# A nanobody against a DUF427 domain-containing protein: design review

The target is a DUF427 domain-containing protein from an unclassified *Novosphingobium*; the sequence may be one domain of it. The binder is a nanobody, a single antibody domain that reaches its target mainly through three loops, CDR1, CDR2 and CDR3. Nothing here has been measured in a lab: the structures are computed, and each effect is called from how a structure prediction model rates the interface.

Target sequence: MRSSGFLTRPEYRIDLVPLPVVVQARTPSRLIAATRHALRLDEQNHEPVVYFPSASVDLTALVPMPGRTTHCPYKGDARYWALSEAPDVPVAWSYPQVYPEVAGIAGMIAFYAERIAVSL

Starting nanobody: QVQLQESGGGLVQAGGSLRLSCAASGRTALLGAMGWFRQAPGKEREFVAAIGLFTGKTKYVDSVKGRFTISRDNSKNTVYLEMNSLKPEDTAVYYCGALLVVTRKINSVSSVAYWGQGTQVTVSS

Here is the predicted structure of the unmutated complex.
């Protein structure tokens, strides 16, 4: 993994907060994920992002986008998925390996709210 | 569940000021935004101001811009509405509203998941 941004900015705030309810991710036609074990990731100066355990996600609805990756200095390298029926448009991401400060989201899946409705 | 407790309403002369407070308790981890909405007699409840609880970004209805300021004290789970240069048309019951962490549109009555009981603001001319 690349050097952690926390080495140069140890005060950078990311907090992981359990959400104590059922959380769902849906398209108009299908339930993509449901869990009672979602985490809210609170990053300083960013809106919260909801992460789902990978086991809670219906991976038959998704296809990987193996050529798409990005780097976050505080989370690691992201990989992406699209909907099976629209394989060129990313709808989800995950960090398979993460820095220790965000260990709780390793391998968990988050969704673009513009494309996947996330509800409580 | 989330409970909202409002305070700070009252009677004030035109040109005066009031400060409303709304304290959230309970399952506050569910919340992404809080705001103020108002309902004048015979009218529908309308958006006044909202603040994103993580970014601090604010939205205001046009009629209160420059006169009202919304703010949050993160340590107290409390939002405030500083109302200055009050006008008789600001007379209404003011409701605190809390919106879930996944809510995208924070300036809509229909997006509010939890409401306070309301506090009366009356502005006399």
């Amino acid at each position: 993994m690349r050097s952690s941004g926390f080495l140069t900015r140890p005060e950078y705030r990311i907090d992981l907060v359990p959400l104590p309810v059922v959380v769902q991710a849906r398209t108009p036609s299908r339930l993509i994920a449901a869990t009672r074990h979602a985490l809210r990731l609170d990053e300083q100066n960013h809106e919260p992002v909801v992460y789902f355990p990978s086991a809670s996600v219906d991976l038959t609805a998704l296809v990987p986008m193996p050529g798409r990756t990005t780097h976050c200095p505080y989370k690691g390298d992201a990989r992406y998925w699209a909907l099976s029926e629209a394989p060129d448009v990313p709808v989800a991401w995950s960090y398979p390996q993460v820095y220790p400060e965000v260990a709780g989201i390793a391998g968990m899946i988050a969704f673009y709210a513009e494309r996947i409705a996330v509800s409580l | 569940q989330v409970q909202l407790q409002e305070s700070g309403g009252g009677l004030v002369q035109a040109g005066g000021s009031l400060r409303l407070s709304c304290a959230a308790s309970g399952r506050t981890a569910l919340l992404g935004a809080m705001g103020w909405f108002r309902q004048a007699p015979g009218k529908e409840r309308e958006f006044v101001a909202a603040i994103g609880l993580f970014t601090g970004k604010t939205k205001y209805v046009d009629s209160v811009k420059g006169r009202f300021t919304i703010s949050r004290d993160n340590s107290k789970n409390t939002v405030y509405l500083e109302m200055n240069s009050l006008k008789p048309e600001d007379t209404a019951v003011y409701y605190c509203g809390a919106l879930l962490v996944v809510t995208r549109k924070i300036n809509s009555v229909s997006s509010v998941a939890y409401w306070g009981q309301g506090t009366q603001v009356t502005v006399s001319s």

Both chains are numbered sequentially from their first residue, so the nanobody numbers are not a standard antibody scheme.

The site on the target mixes greasy and charged surface. Target V17, V50 and V118 lie in strands, and L19, P20, V21 and L120 in loops; together they offer hydrophobic contacts. Around them are charged residues: R40 and D42 in strands, E47 and E114 in loops.

In the starting model, CDR1 places L30 against target P20, V21 and L120, while the backbone of A29 hydrogen-bonds to target R40. In CDR2, F54 covers target R40, D42 and P48, and T55 hydrogen-bonds to target E47. In CDR3, L100, V101 and V102 supply hydrophobic contacts, and R104 sits by target A113 and E114.

## V to I at position 102

The first candidate carries V to I at position 102 in CDR3, and its modelled interaction is weaker than the start's. V102 rests on target V118 and S119. I102 stays hydrophobic but is bulkier, and the model gives no trustworthy placement from which to read new contacts. The extra bulk may suit this spot poorly. The start remains the best design so far.

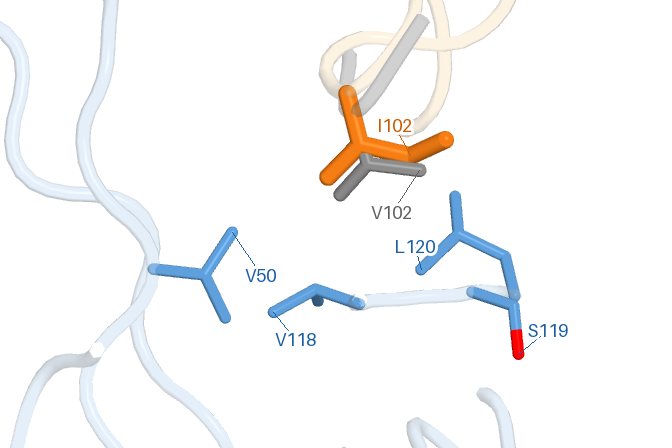
Close-up of V102I with target V50, V118, S119 and L120; the old side chain is gray, the new one orange and the target's residues blue. Dashes in these pictures mark polar contacts in a single prediction; some don't hold up in repeat predictions, and the text doesn't count them.

## L to A at position 100, V to L at position 101

With L to A at position 100 and V to L at position 101, predicted affinity falls sharply. L100 touches target L120, and V101 lies against target R40 and P48. Alanine offers much less hydrophobic surface, while leucine adds some next door. The binding pose is now uncertain, and the pair cannot show which mutation does the damage. The start is kept.

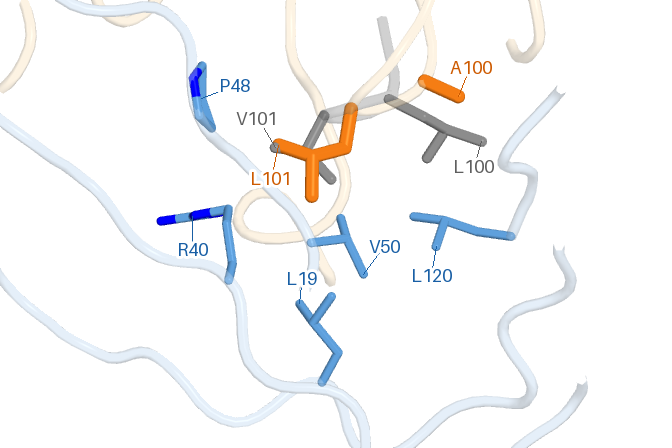
Close-up of L100A and V101L with target L19, R40, P48, V50 and L120.

## F to Y at position 54

This candidate makes a single mutation in CDR2, F to Y at position 54, and the modelled interaction becomes much weaker. F54 packs against target R40, D42 and P48. Tyrosine keeps the aromatic ring and adds a hydroxyl, so aromaticity alone is evidently not enough here. No dependable contacts are predicted for Y54, so the cause stays open. The start stands.

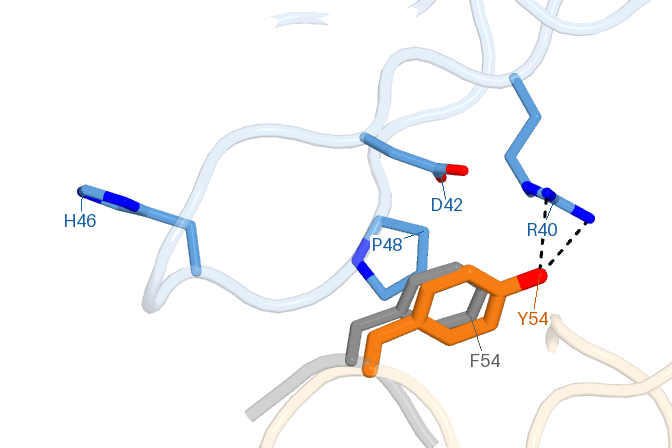
Close-up of F54Y with target R40, D42, H46 and P48.

## T to S at position 28, R to K at position 104

T to S at position 28 and R to K at position 104 together bring a large drop in predicted affinity. T28, in CDR1, has no lasting contact with the target. R104, in CDR3, packs on target A113 and E114, and its side chain hydrogen-bonds to the backbone of A113. Lysine keeps the positive charge, so charge by itself may not replace what arginine does, though the two mutations are not separated. The start is retained.

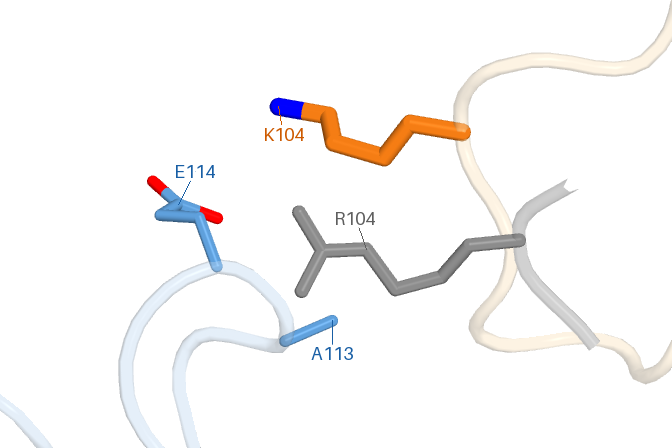
Close-up of R104K with target A113 and E114.

## L to M at position 30

L to M at position 30 in CDR1 makes the modelled interaction far weaker. L30 packs on target P20, V21 and L120. Methionine is also hydrophobic and of similar size, so the loss probably reflects shape more than greasiness. The model cannot place this variant reliably, which leaves that untested. The best design so far is unchanged.

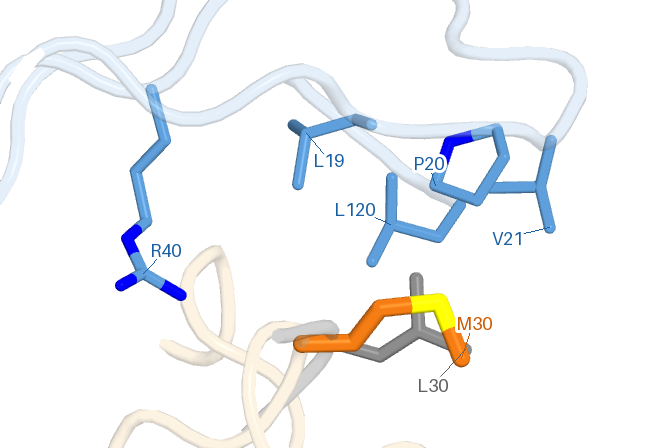
Close-up of L30M with target L19, P20, V21, R40 and L120.

## F to V at position 54, V to P at position 101

Here F to V at position 54 joins V to P at position 101, and predicted affinity drops steeply. Both original residues pack on target R40 and P48, and F54 also reaches D42. Valine has less surface than phenylalanine, and proline stiffens the backbone, so either could plausibly hurt. The pair does not say which matters more, and the predicted pose is unreliable. The start is still the reference.

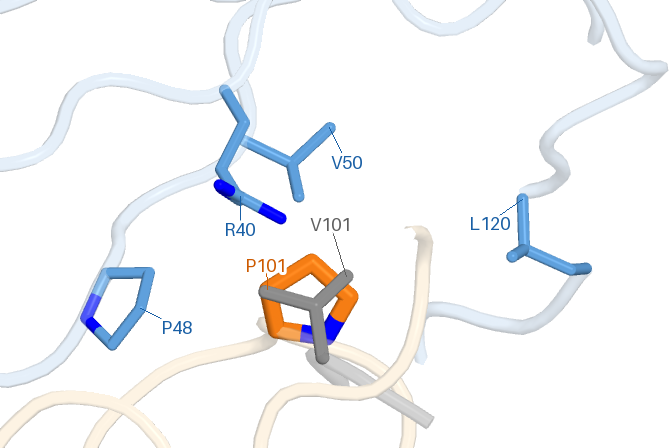
Close-up of V101P with target R40, P48, V50 and L120.

## F to T at position 54, T to K at position 55

The next candidate changes two CDR2 neighbors, F to T at position 54 and T to K at position 55, and the modelled interaction weakens greatly. T54 is much smaller than the phenylalanine that covers target R40, D42 and P48. T55 packs on target H46 and E47 and hydrogen-bonds to E47. A lysine could in principle attract that acidic residue, but no convincing contact emerges. The contributions cannot be divided, and the start stays in place.

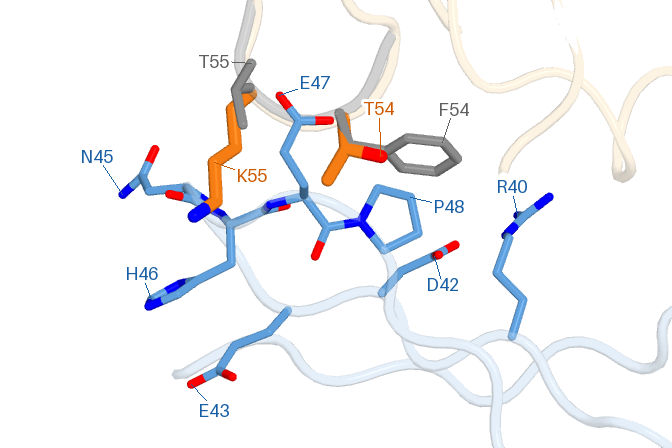
Close-up of F54T and T55K, with the variant laid onto the earlier design's pose and target R40, D42, E43, N45, H46, E47 and P48 drawn.

## L to T at position 30

Position 30 returns with L to T, and predicted affinity falls, though less than with methionine. Threonine is smaller and more polar than the leucine resting on target P20, V21 and L120, which plausibly costs hydrophobic contact. Polarity cannot be the whole story, since greasy methionine fares worse. The interface is again too uncertain to read, and the start is kept.

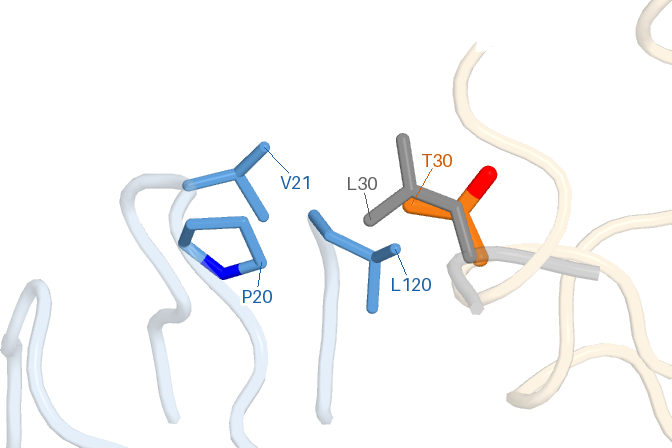
Close-up of L30T with target P20, V21 and L120.

## L to I at position 30, L to V at position 100

L to I at position 30 and L to V at position 100 together give a weaker modelled interaction. Both replacements stay hydrophobic but change shape, and V100 is also smaller. The originals share target L120, with L30 also on P20 and V21, so a poorer fit is a reasonable guess. Neither mutation can be blamed alone, and the new contacts are unclear. The start remains the best design so far.

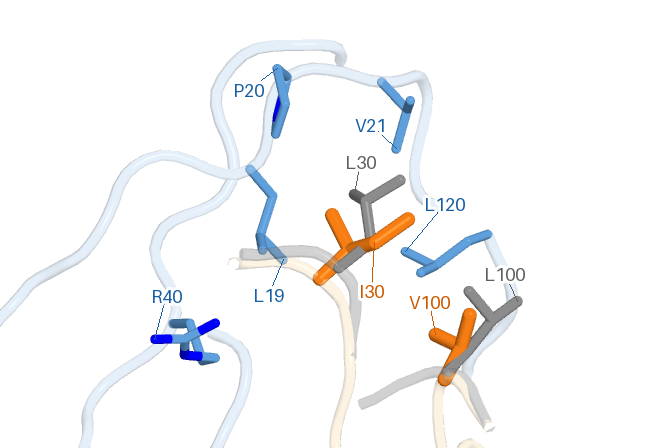
Close-up of L30I and L100V, with the variant laid onto the earlier design's pose and target L19, P20, V21, R40 and L120 drawn.

## R to Q at position 27, F to Y at position 54

Combining R to Q at position 27 with F to Y at position 54 lowers predicted affinity. R27, in CDR1, has only light contact with target P20 and V21, and glutamine removes its charge. Y54 has already done badly alone, so it may account for much of the fall, but R27Q is not isolated. The model offers no firm pose, and the start is carried on.

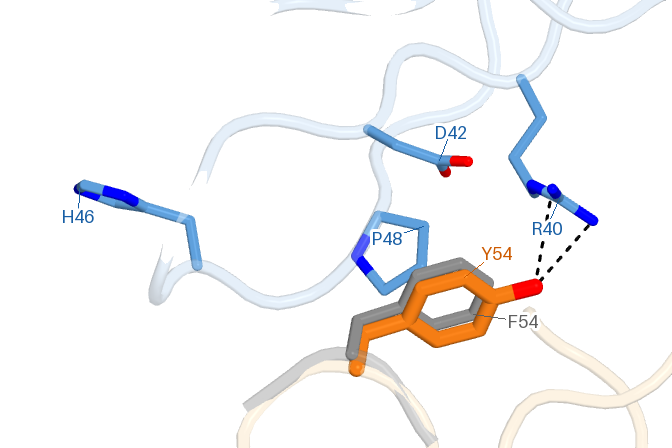
Close-up of F54Y with target R40, D42, H46 and P48.

## R to G at position 104

R to G at position 104 makes the modelled interaction much weaker. Glycine has no side chain to pack on target A113 and E114 or to hydrogen-bond to the backbone of A113. Losing those contacts, along with a positive charge near acidic E114, is a likely reason. This single mutation shows that the model depends on R104. The start is not replaced.

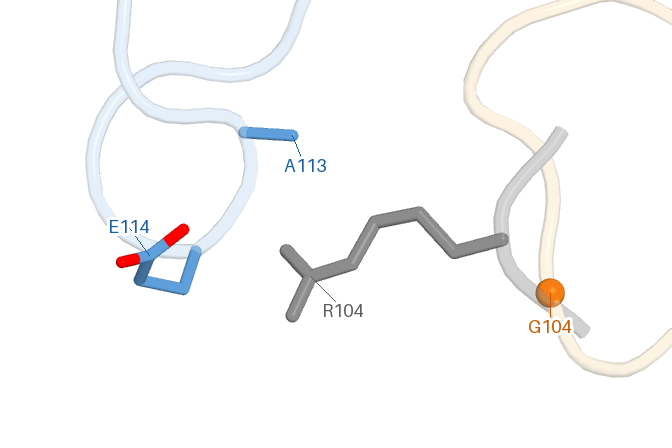
Close-up of R104G with target A113 and E114.

## V to L at position 101, R to I at position 104

For V to L at position 101 with R to I at position 104, predicted affinity falls a long way. Isoleucine has bulk but neither the charge nor the hydrogen-bonding ability of arginine beside target A113 and E114, which probably contributes. L101 replaces a valine on target R40 and P48, and its share is unknown. No reliable interface is predicted, and the start holds.

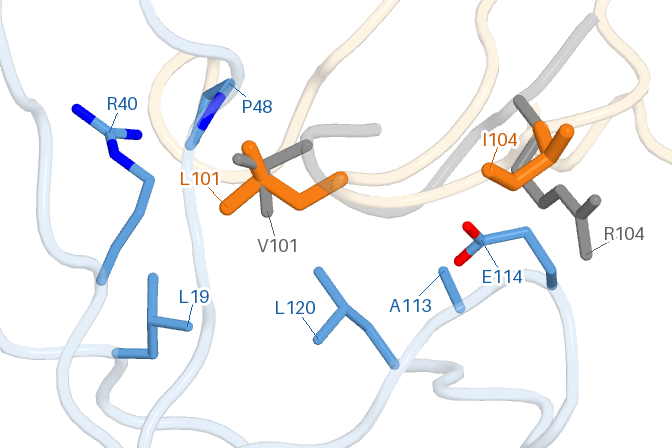
Close-up of V101L and R104I with target L19, R40, P48, A113, E114 and L120.

## F to N at position 54

F to N at position 54 makes the modelled interaction much stronger. The aromatic packing on target R40 is gone, but N54 still packs on D42 and P48, and its side chain hydrogen-bonds to the backbone of target E43 and H46. The backbone of L31 also gains a hydrogen bond to target R40. A compact, polar amide seems to suit this mixed surface better than a greasy ring. This candidate becomes the best design so far, and later ones build on it.

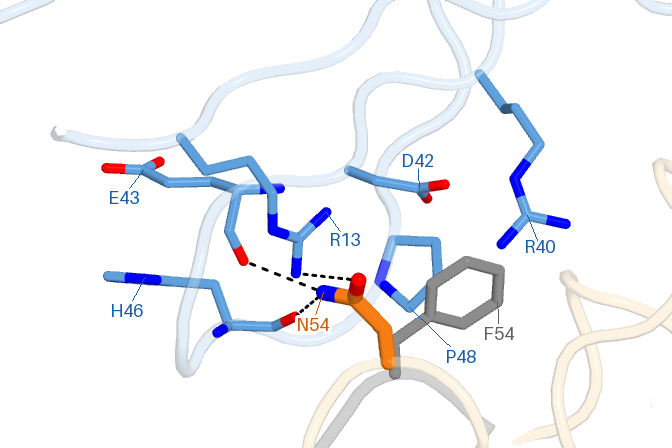
Close-up of F54N with target R13, R40, D42, E43, H46 and P48.

## R to Y at position 27, L to W at position 31

On the N54 design, R to Y at position 27 and L to W at position 31 greatly weaken the modelled interaction. R27 touches the target only lightly, and L31 contributes a backbone hydrogen bond to target R40. Two large aromatic side chains might disturb CDR1, but the contacts do not establish this, since the variant has no dependable pose. The N54 design is kept.

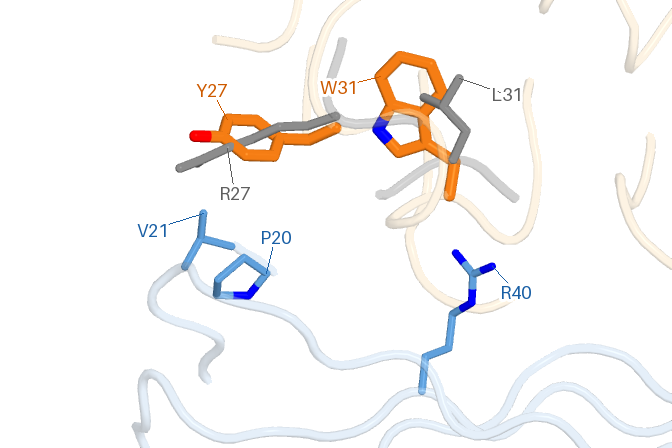
Close-up of R27Y and L31W with target P20, V21 and R40.

## V to L at position 101

Tried alone on the N54 design, V to L at position 101 lowers predicted affinity. L101 keeps its packing on target R40 and adds L19 and L120, but loses P48. Meanwhile N54 trades its hydrogen bonds to the backbone of target E43 and H46 for bonds to R40 and D42. The contact list does not explain the drop: more hydrophobic contact here simply does not bring a better prediction. The N54 design stays the best so far.

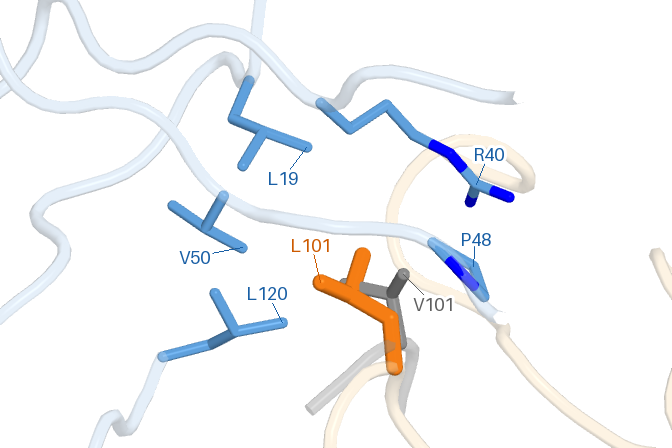
Close-up of V101L with target L19, R40, P48, V50 and L120.

## A to V at position 29

A to V at position 29 in CDR1 strengthens the modelled interaction. V29 keeps the backbone hydrogen bond to target R40 and now packs on V17 and P20. Nearby, R27 packs on target P20 and its side chain hydrogen-bonds to that residue's backbone. The added hydrophobic surface probably helps. The design with V29 and N54 is the new best.

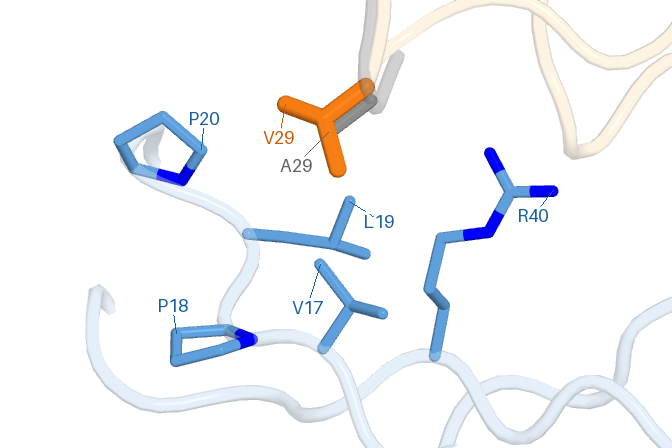
Close-up of A29V with target V17, P18, L19, P20 and R40.

## R to M at position 27, V to N at position 102

R to M at position 27 and V to N at position 102 cause a large fall in predicted affinity, and the binder shifts on the target. M27 packs on target V21 and L120 but gives up R27's hydrogen bond to the backbone of P20. N102 leaves V118 and L120, packs on V49 and A113, and hydrogen-bonds to the backbone of V50, F111 and A113. V29 also loses V17 and P20. Polar asparagine may be a poor substitute in a greasy spot, though the mutations are not separated. The V29 and N54 design continues.

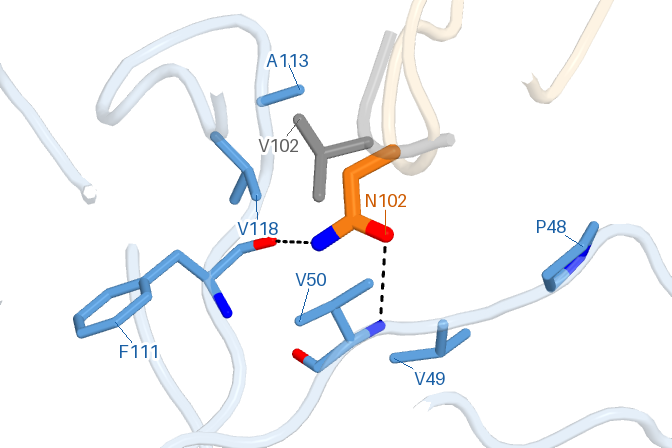
Close-up of V102N, with the old binder laid onto the new pose and target P48, V49, V50, F111, A113 and V118 drawn.

## G to R at position 52, V to M at position 102

G to R at position 52 and V to M at position 102 together raise predicted affinity. G52, in CDR2, has no lasting contact, whereas R52 packs on target E47 and forms a salt bridge with it. M102 packs on target V50 and V118, giving up L120, which V101 now touches. N54 gains hydrogen bonds to target R40 and D42 but loses the one to the backbone of H46. Opposite charges at R52 and E47 offer a plausible reason, but the credit cannot be split. This candidate replaces the best design so far.

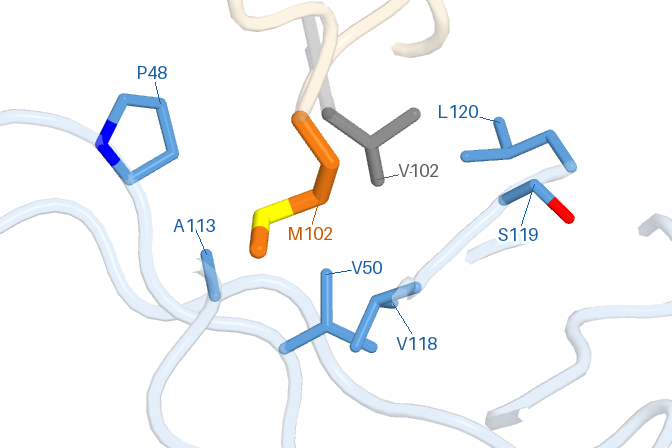
Close-up of V102M with target P48, V50, A113, V118, S119 and L120.

## The best design overall

The strongest prediction belongs to this last candidate, which combines A29V, G52R, F54N and V102M. Its modelled interaction is far stronger than the start's, and the predicted interface is confident.

Final nanobody: QVQLQESGGGLVQAGGSLRLSCAASGRTVLLGAMGWFRQAPGKEREFVAAIRLNTGKTKYVDSVKGRFTISRDNSKNTVYLEMNSLKPEDTAVYYCGALLVMTRKINSVSSVAYWGQGTQVTVSS

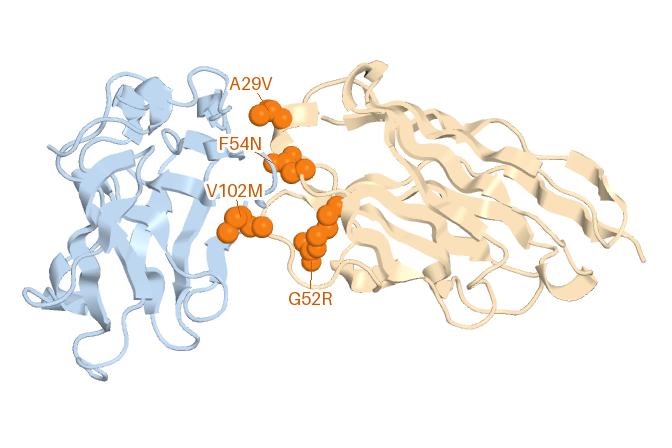
The whole final complex, with the target pale blue, the binder pale orange and the side chains that differ from the start shown as orange spheres.

## What this target wants from a binder

The predictions favor a CDR1 that combines hydrophobic contact with backbone hydrogen bonds. Leucine is the best residue tried at position 30, against target V21 and L120; methionine and threonine each do worse alone. Valine at 29 adds contact with V17 while its backbone holds R40. Arginine at 27 is worth keeping, though its replacements were only tried in pairs.

In CDR2, the predictions favor asparagine at 54, facing target R40, D42 and P48. Tyrosine fails there alone; valine and threonine fail only in company, so they are less clearly excluded. Keeping T55 beside target E47 looks sensible, and R52 is a promising partner for that acidic residue, pending a test without M102.

In CDR3, R104 appears essential beside target A113 and E114: glycine does badly alone, and lysine and isoleucine do badly in pairs. Valine at 101 is preferred over leucine. Position 102 favors a hydrophobic side chain against target V50 and V118, but not just any: isoleucine weakens the start, while methionine is supported only together with R52. L100 is best left alone, as both of its replacements came in losing pairs.

Overall, the predictions favor matching greasy side chains to the valine, proline and leucine surface, and polar or positive ones to D42, E47 and E114. They advise against assuming that a similar or larger hydrophobic residue will do as well.